The target was a plasmid stabilization protein from Sphingobacteriaceae, possibly one domain of it: MEFEIIWTKKALTTFNDRIEYLQIHFNEKEIFHFTQRVSKTLNTIKYNPLIFRKSQILNNVYNGLIIKQVSVIYRVKDDSNLIELLAFIDNRQKPNKRLS

The starting nanobody, numbered sequentially along its chain, was: QVQLVESGGGSVQAGGSLRLSCAASGKLSRLLTFGWFRQAPGKEREGVAALASGFPPNYYADSVKGRFTVSLDNAKNTVYLQMNSLKPEDTALYYCAASKRITRRLLEESAFAYWGQGTQVTVSA

Structure prediction before any mutation:
């Protein structure tokens, strides 16, 4: 049985923030390319939820690479056949620890 | 300024087919989601079909699953609703809707910021 993907509020917010960034700075081809890569990654996760790197800190949480700059963080809820998208993160814009 | 214009409505006998088109104008490359809604006389407007560009799956109301297909032509900035096996119950004013964002519930009116004026579909017995 394939897993069902659900979007948390934070996943929706961070995804839409990335889309808005692309809408401001890039053309429609870049936006379409990004959404196609997201779709392919989510489909991969749906059929093989354990394929990506597992978090060393959070139980049943995985880091799915979308493009070099963006990953999706998701949780596998095996007892419910659910995949919970937690956030889309910018791999290059993580908090700058050098300034802290 | 986004402007949505529906076309393709008309009268058809039950069992027939119609294809609705929604041409979006302005800077439409920035629209991400599209939906079709309908309002029958005396009823509230309801979501019929929706999609996010490049982001399957498409969404359908249970009453139209298997009969209606929503699709998008990115080159023409046009969204389509193919309606097959039409029933008298499908008679309604059909609206096109669009948004720059994805939400969880694409068949709800709150998911969309831009709306067309509607095109009438009438299905006779």
């Amino acid at each position: 049985m394939e897993f069902e993907i659900i979007w948390t509020k934070k996943a929706l917010t961070t995804f839409n923030d990335r889309i808005e960034y692309l809408q401001i700075h890039f053309n429609e081809k870049e936006i379409f390319h990004f959404t196609q890569r997201v779709s392919k990654t989510l489909n991969t996760i749906k059929y093989n939820p354990l394929i990506f790197r597992k978090s060393q800190i959070l139980n049943n949480v995985y880091n799915g690479l979308i493009i070099k700059q963006v990953s999706v963080i998701y949780r596998v809820k095996d007892d419910s056949n659910l995949i919970e998208l937690l956030a889309f993160i910018d791999n290059r814009q993580k908090p700058n620890k050098r300034l802290s | 300024q986004v402007q949505l214009v529906e076309s393709g409505g008309g009268s058809v006998q039950a069992g027939g087919s119609l294809r609705l088109s929604c041409a979006a104008s302005g800077k439409l490359s920035r629209l991400l989601t599209f939906g079709w809604f309908r309002q029958a006389p005396g009823k509230e407007r309801e979501g019929v079909a929706a999609l996010a560009s490049g982001f399957p799956p498409n969404y359908y109301a249970d009453s139209v699953k298997g009969r209606f297909t929503v699709s998008l032509d990115n080159a023409k900035n046009t969204v389509y609703l193919q309606m097959n096996s039409l029933k008298p119950e499908d008679t309604a004013l059909y609206y096109c809707a669009a948004s720059k964002r994805i939400t969880r519930r694409l068949l709800e009116e709150s998911a969309f910021a831009y709306w067309g004026q509607g095109t009438q579909v009438t299905v006779s017995a």

All structures and binding effects here are model predictions, and experiments might show otherwise.

## Variant 1: S29->Y

Binder S29, in CDR1, lay against target E28. With S29->Y introduced, the prediction was tighter binding, and this became the working design. The tyrosine only grazed E28, but binder R30 gained a salt bridge to that residue and framework N74 met target F32. The benefit may therefore have been indirect.

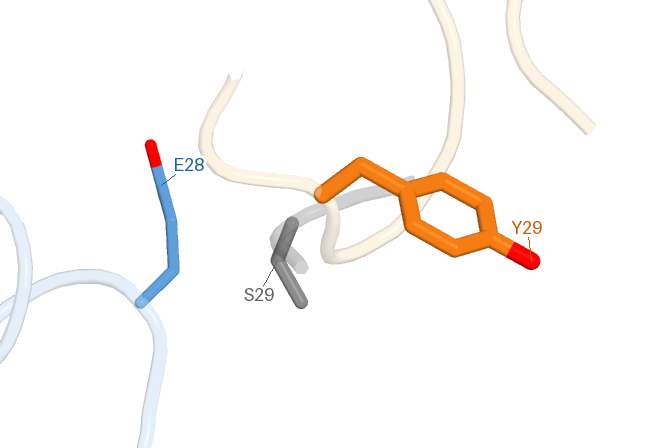
S29->Y beside target E28, with the old side chain gray, the new one orange and target residues blue. Dashes in these pictures mark polar contacts in a single prediction; a bond that most other predictions lack is treated as absent in the text.

## Variant 2: G54->E and I102->D

Binder G54, in CDR2, made a backbone hydrogen bond to target S39. I102, in CDR3, made one to target N16 and rested on F15. When G54->E and I102->D were modeled, the complex was greatly destabilized, and both were dropped. No reliable pose emerged. Placing carboxylates near a nonpolar surface was plausibly costly, though neither was tested alone.

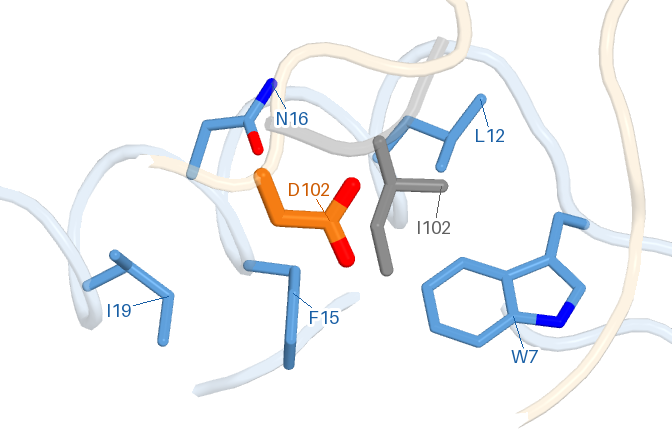
I102->D with target W7, L12, F15, N16 and I19.

## Variant 3: G54->L

G54->L put a nonpolar side chain on the binder residue whose backbone bonded to target S39. Predicted binding was tighter, and the substitution joined the working design. Leucine lay against target F15, V38 and S39, while binder F55 gave up F15 and V38, L32 left T35, and Y29 reached Q23. Leucine probably covered hydrophobic surface that glycine could not.

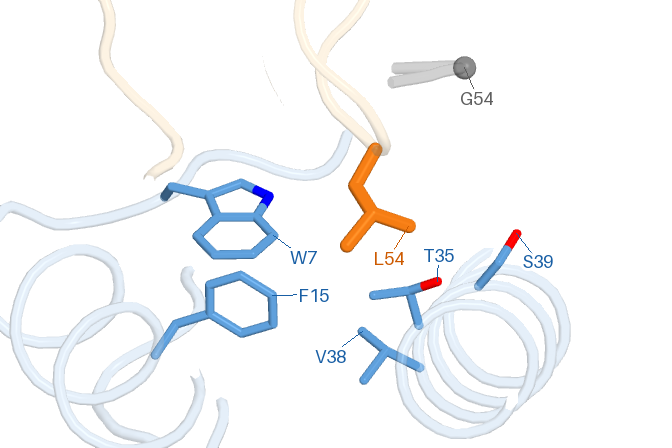
G54->L with target F15, T35, V38 and S39, the old binder laid onto the new pose.

## Variant 4: I102->L

Binder I102 touched target L12 and F15 and bonded to N16. The I102->L variant was predicted to bind about as strongly, so isoleucine stayed. Leucine preserved those interactions and added target W7, suggesting that the site accepted either aliphatic isomer.

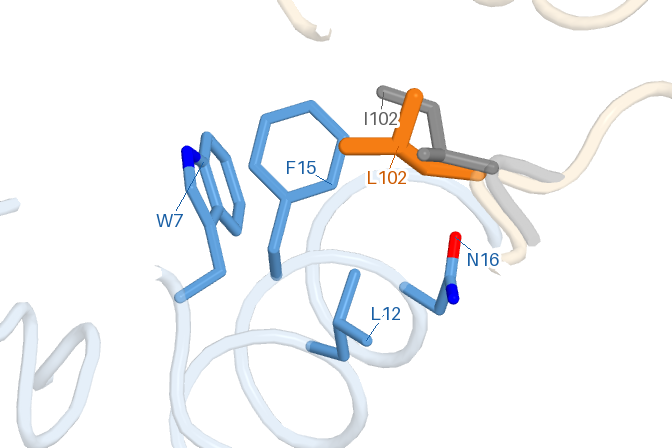
I102->L among target W7, L12, F15 and N16.

## Variant 5: L54->M

Binder L54 sat against target F15, V38 and S39. Introducing L54->M gave looser predicted binding, and leucine was retained. Methionine traded S39 for T35. Its flexible, unbranched chain may have fitted less snugly, despite being similarly hydrophobic.

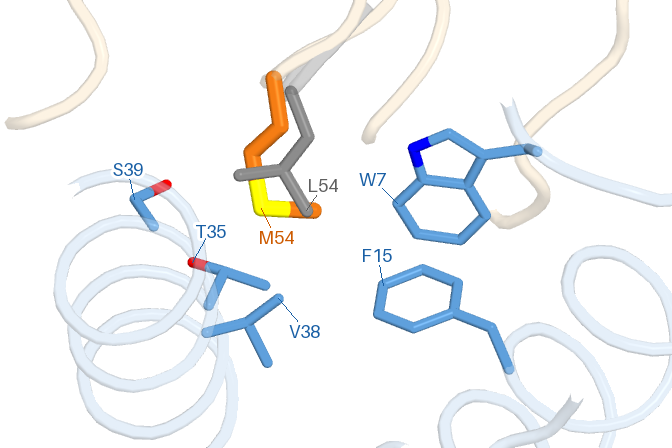
L54->M near target F15, T35, V38 and S39.

## Variant 6: R30->Q

Binder R30, in CDR1, formed a salt bridge with target E28, leaned on I31 and F32, and made a backbone hydrogen bond to Q23. When R30->Q was modeled, the complex was greatly destabilized, so arginine remained. Glutamine held only I31, and binder N74 lost F32. Arginine's charge and reach both seem to have mattered.

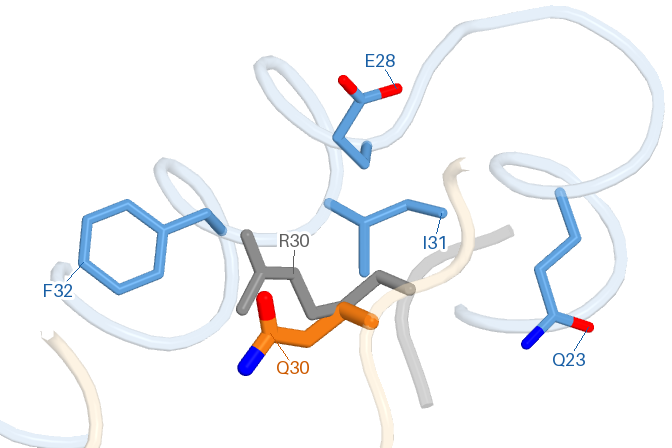
R30->Q with target Q23, E28, I31 and F32.

## Variant 7: R101->L

Binder R101, in CDR3, rested on target N16. With R101->L, the nanobody was predicted to bind much like the working design, which stood unchanged. Leucine touched target N16, I19 and E20. Wider contact brought no evident gain, and the positive charge appeared dispensable.

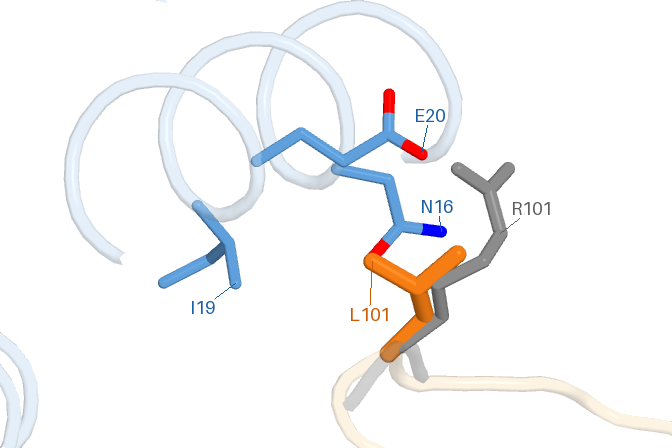
R101->L beside target N16, I19 and E20.

## Variant 8: K27->N

Binder K27, in CDR1, only brushed target E28. The K27->N variant was predicted to bind less strongly and was set aside. Asparagine brushed E28 too, so the contacts did not explain the decline. Weaker attraction to the glutamate was one possibility.

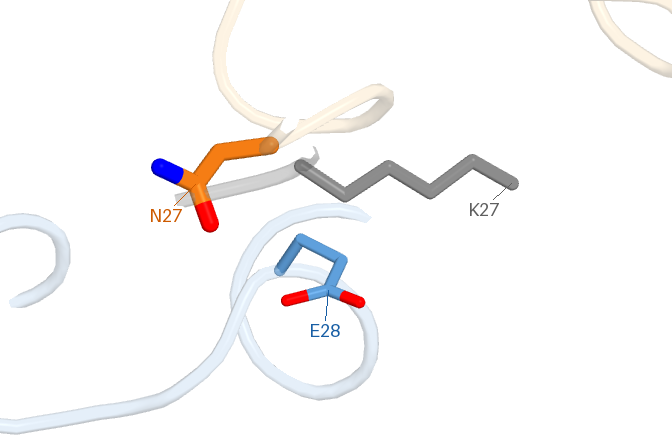
K27->N near target E28.

## Variant 9: Y29->K

Binder Y29 now lay against target Q23. On introducing Y29->K, the prediction was looser binding, and tyrosine stayed. Lysine kept that contact and added hydrogen bonds to the backbone of target Q23 and F26. These may not have repaid the cost of stripping water from a charged group.

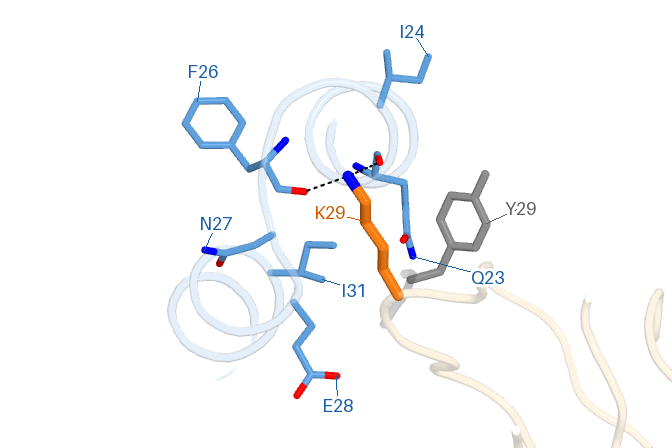
Y29->K with target Q23, F26, E28 and their neighbors.

## Variant 10: F55->M and R101->Y

Binder F55, in CDR2, touched target W7, and R101 touched N16. When F55->M and R101->Y were modeled, the complex was stabilized, and both entered the working design. Methionine reached target W7 and L12. Tyrosine spread across N16, I19 and E20, hydrogen bonding to E20. Binder L32 also gained F15 and T35, and I102 gained W7. Better packing was a likely cause, but the credit could not be divided between the substitutions.

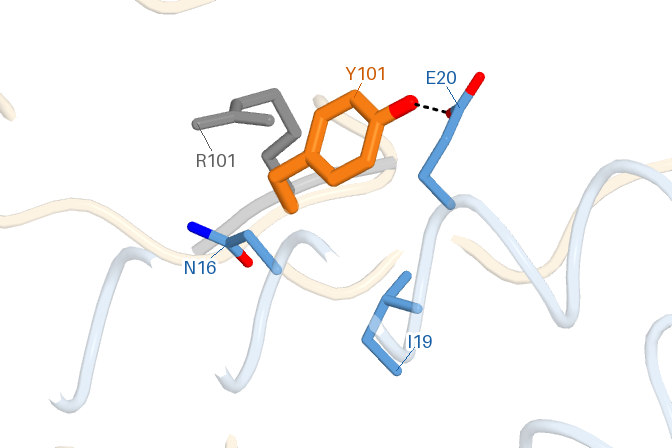
R101->Y against target N16, I19 and E20.

## Variant 11: Y29->K and I102->N

Binder Y29 touched target Q23, while I102 nestled against W7, L12 and F15 and bonded to N16. With Y29->K and I102->N, predicted binding was far looser, and neither was kept. The nanobody adopted a different pose, with K29 skimming target F32 and N102 making no lasting contact. Lysine had already been unfavorable alone, and losing a hydrophobic anchor probably added to the damage.

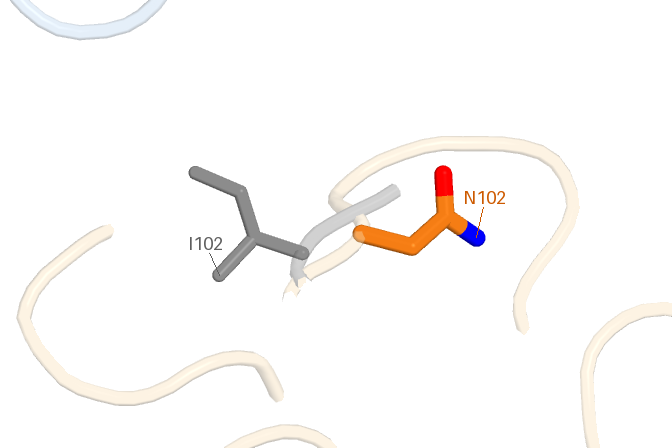
I102->N, with the old binder laid onto the new pose and no target residue close enough to draw.

## Variant 12: R30->S and Y101->R

Binder R30 engaged target Q23, E28, I31 and F32, and Y101 covered N16, I19 and E20. The variant with R30->S and Y101->R was expected to bind less strongly and was discarded. Serine hydrogen bonded to E28 and touched I31, but the salt bridge was gone. R101 formed its own with E20 while losing I19, and binder Y29 and N74 slipped off the target. The new ion pair apparently could not offset the combined losses.

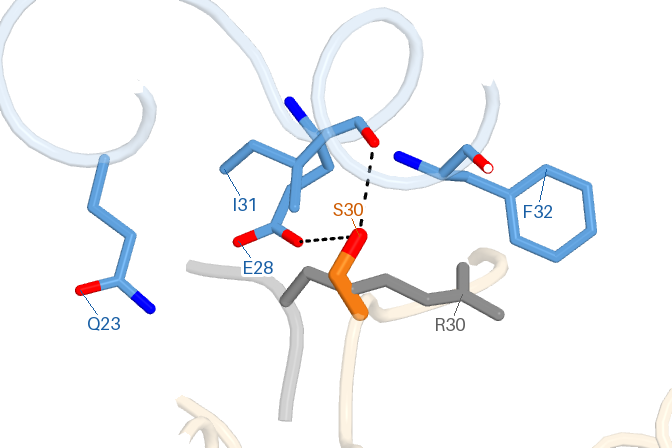
R30->S with target Q23, E28, I31 and F32.

## Variant 13: K100->R

Binder K100, in CDR3, lay against target Q23. Introducing K100->R left predicted binding steady, and lysine stayed. Arginine also touched Q23, though binder Y29 no longer did. Either long, basic side chain seemed adequate.

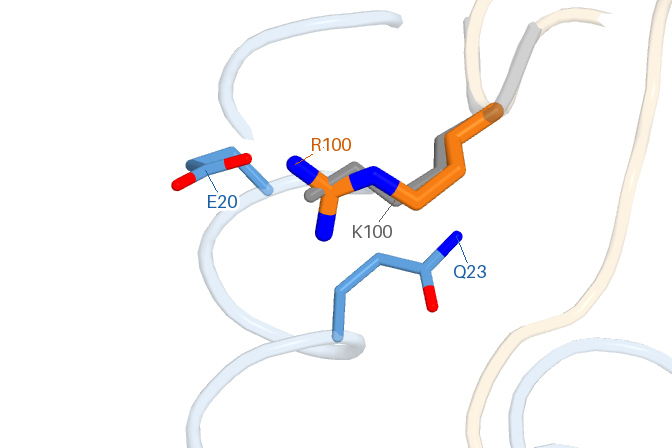
K100->R near target E20 and Q23.

## Variant 14: Y29->A

Y29->A removed the binder ring that rested on target Q23. In the model, the complex was essentially unaffected, and the working design kept tyrosine. Alanine scarcely reached target Q23 and E28, and binder K27 lost its contact with E28. The ring thus appeared dispensable, leaving tyrosine's earlier advantage over serine without a clear explanation.

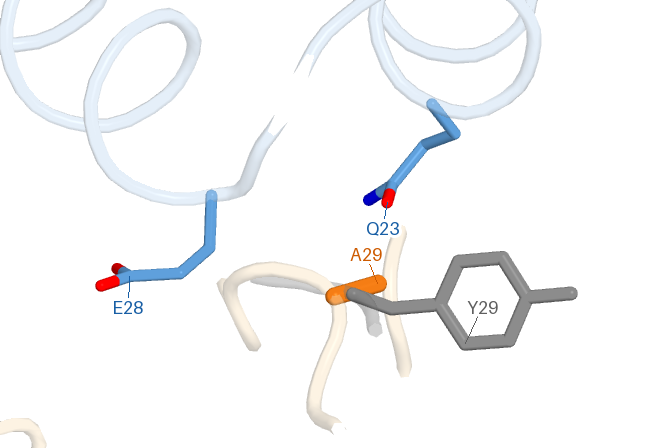
Y29->A near target Q23 and E28.

## Variant 15: L28->H

Binder L28, in CDR1, made only glancing contact with target Q23 and E28. With L28->H, the nanobody was expected to bind about as before, and leucine was retained. Histidine just brushed Q23, and binder K27 left target E28. The position was probably too peripheral to matter much.

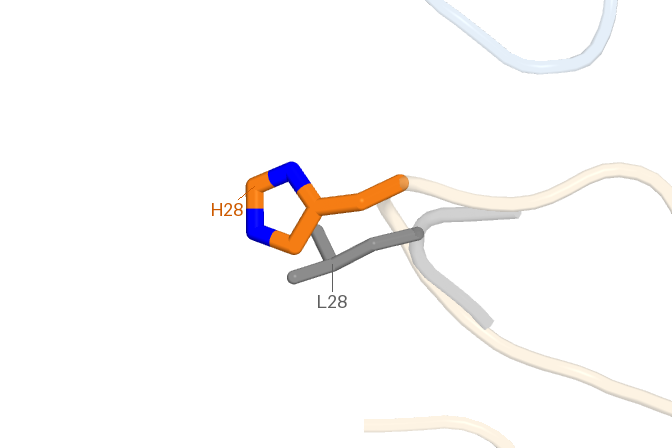
L28->H, with no target residue close enough to draw.

## Variant 16: L32->N

Binder L32, in CDR1, pressed against target F15, I19 and T35. The L32->N variant was predicted to bind far less strongly and was dropped. Asparagine lost F15 and hardly reached I19 or T35. A polar amide, although close to leucine in size, was likely a poor match for this mostly hydrophobic patch.

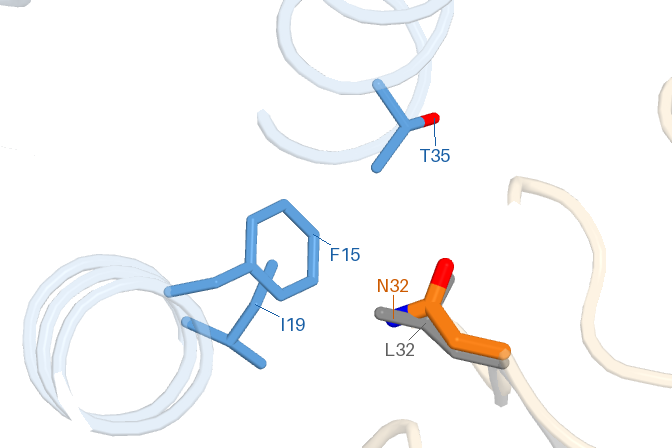
L32->N facing target F15, I19 and T35.

## Variant 17: R30->H and I102->Y

Binder R30 paired with target E28 and engaged Q23, I31 and F32, while I102 met W7, L12, F15 and N16. Introducing R30->H and I102->Y gave far looser predicted binding, and neither was adopted. Histidine touched E28 and I31 but lost the salt bridge, Q23 and F32. Tyrosine retained isoleucine's partners. The loss of arginine and the bulk of the ring could each have contributed.

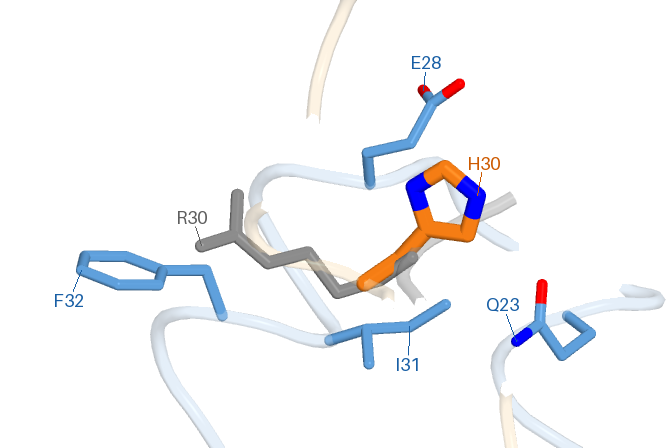
R30->H with target Q23, E28, I31 and F32.

## Variant 18: I102->F

I102->F placed a nonpolar ring where binder isoleucine touched target W7, L12 and F15. The modeled complex was greatly destabilized, so isoleucine stayed. Phenylalanine kept W7, F15 and the backbone bond to N16, but lost L12. Binder L32 also lost F15, K27 left E28, and Y101 lost its hydrogen bond to E20. The ring was probably too bulky, disturbing its neighbors.

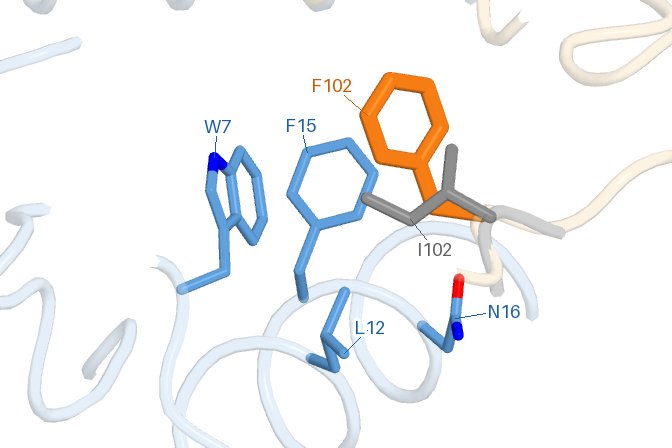
I102->F among target W7, L12, F15 and N16.

## What the predictions favor

The best design was variant 10, carrying S29->Y, G54->L, F55->M and R101->Y. It had a confidently modeled interface and was predicted to bind far better than the starting nanobody.

Its sequence was: QVQLVESGGGSVQAGGSLRLSCAASGKLYRLLTFGWFRQAPGKEREGVAALASLMPPNYYADSVKGRFTVSLDNAKNTVYLQMNSLKPEDTALYYCAASKYITRRLLEESAFAYWGQGTQVTVSA

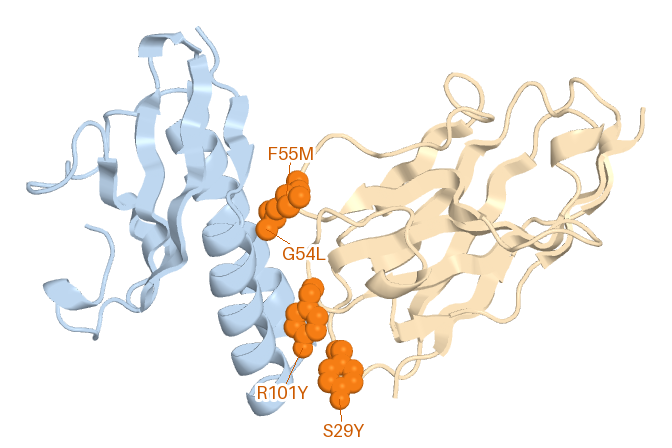
The whole final complex, with the target pale blue, the binder pale orange and side chains that differ from the start as orange spheres.

The predictions favored aliphatic side chains on the target's largely helical, hydrophobic face around F15. That meant leucine at binder position 32 against target I19 and T35, leucine at 54 against V38 and S39, and isoleucine or leucine at 102 against W7 and L12, with a backbone bond to N16. Binder M55 and Y101, favored as a pair, extended the coverage from target W7 to E20.

At the polar margin, the models favored arginine at binder position 30, paired with target E28 and lying along I31 and F32, and lysine over asparagine at 27. Binder positions 28 and 100 tolerated the substitutions tried, and 29 accepted tyrosine or alanine better than lysine or serine.

The changes to avoid, by these predictions, were replacing binder R30, putting polar groups at 32 or 102, crowding 102 with an aromatic ring, and exchanging L54 for methionine. Hydrophobic side chains of the right size and shape appeared to matter more than added contacts alone.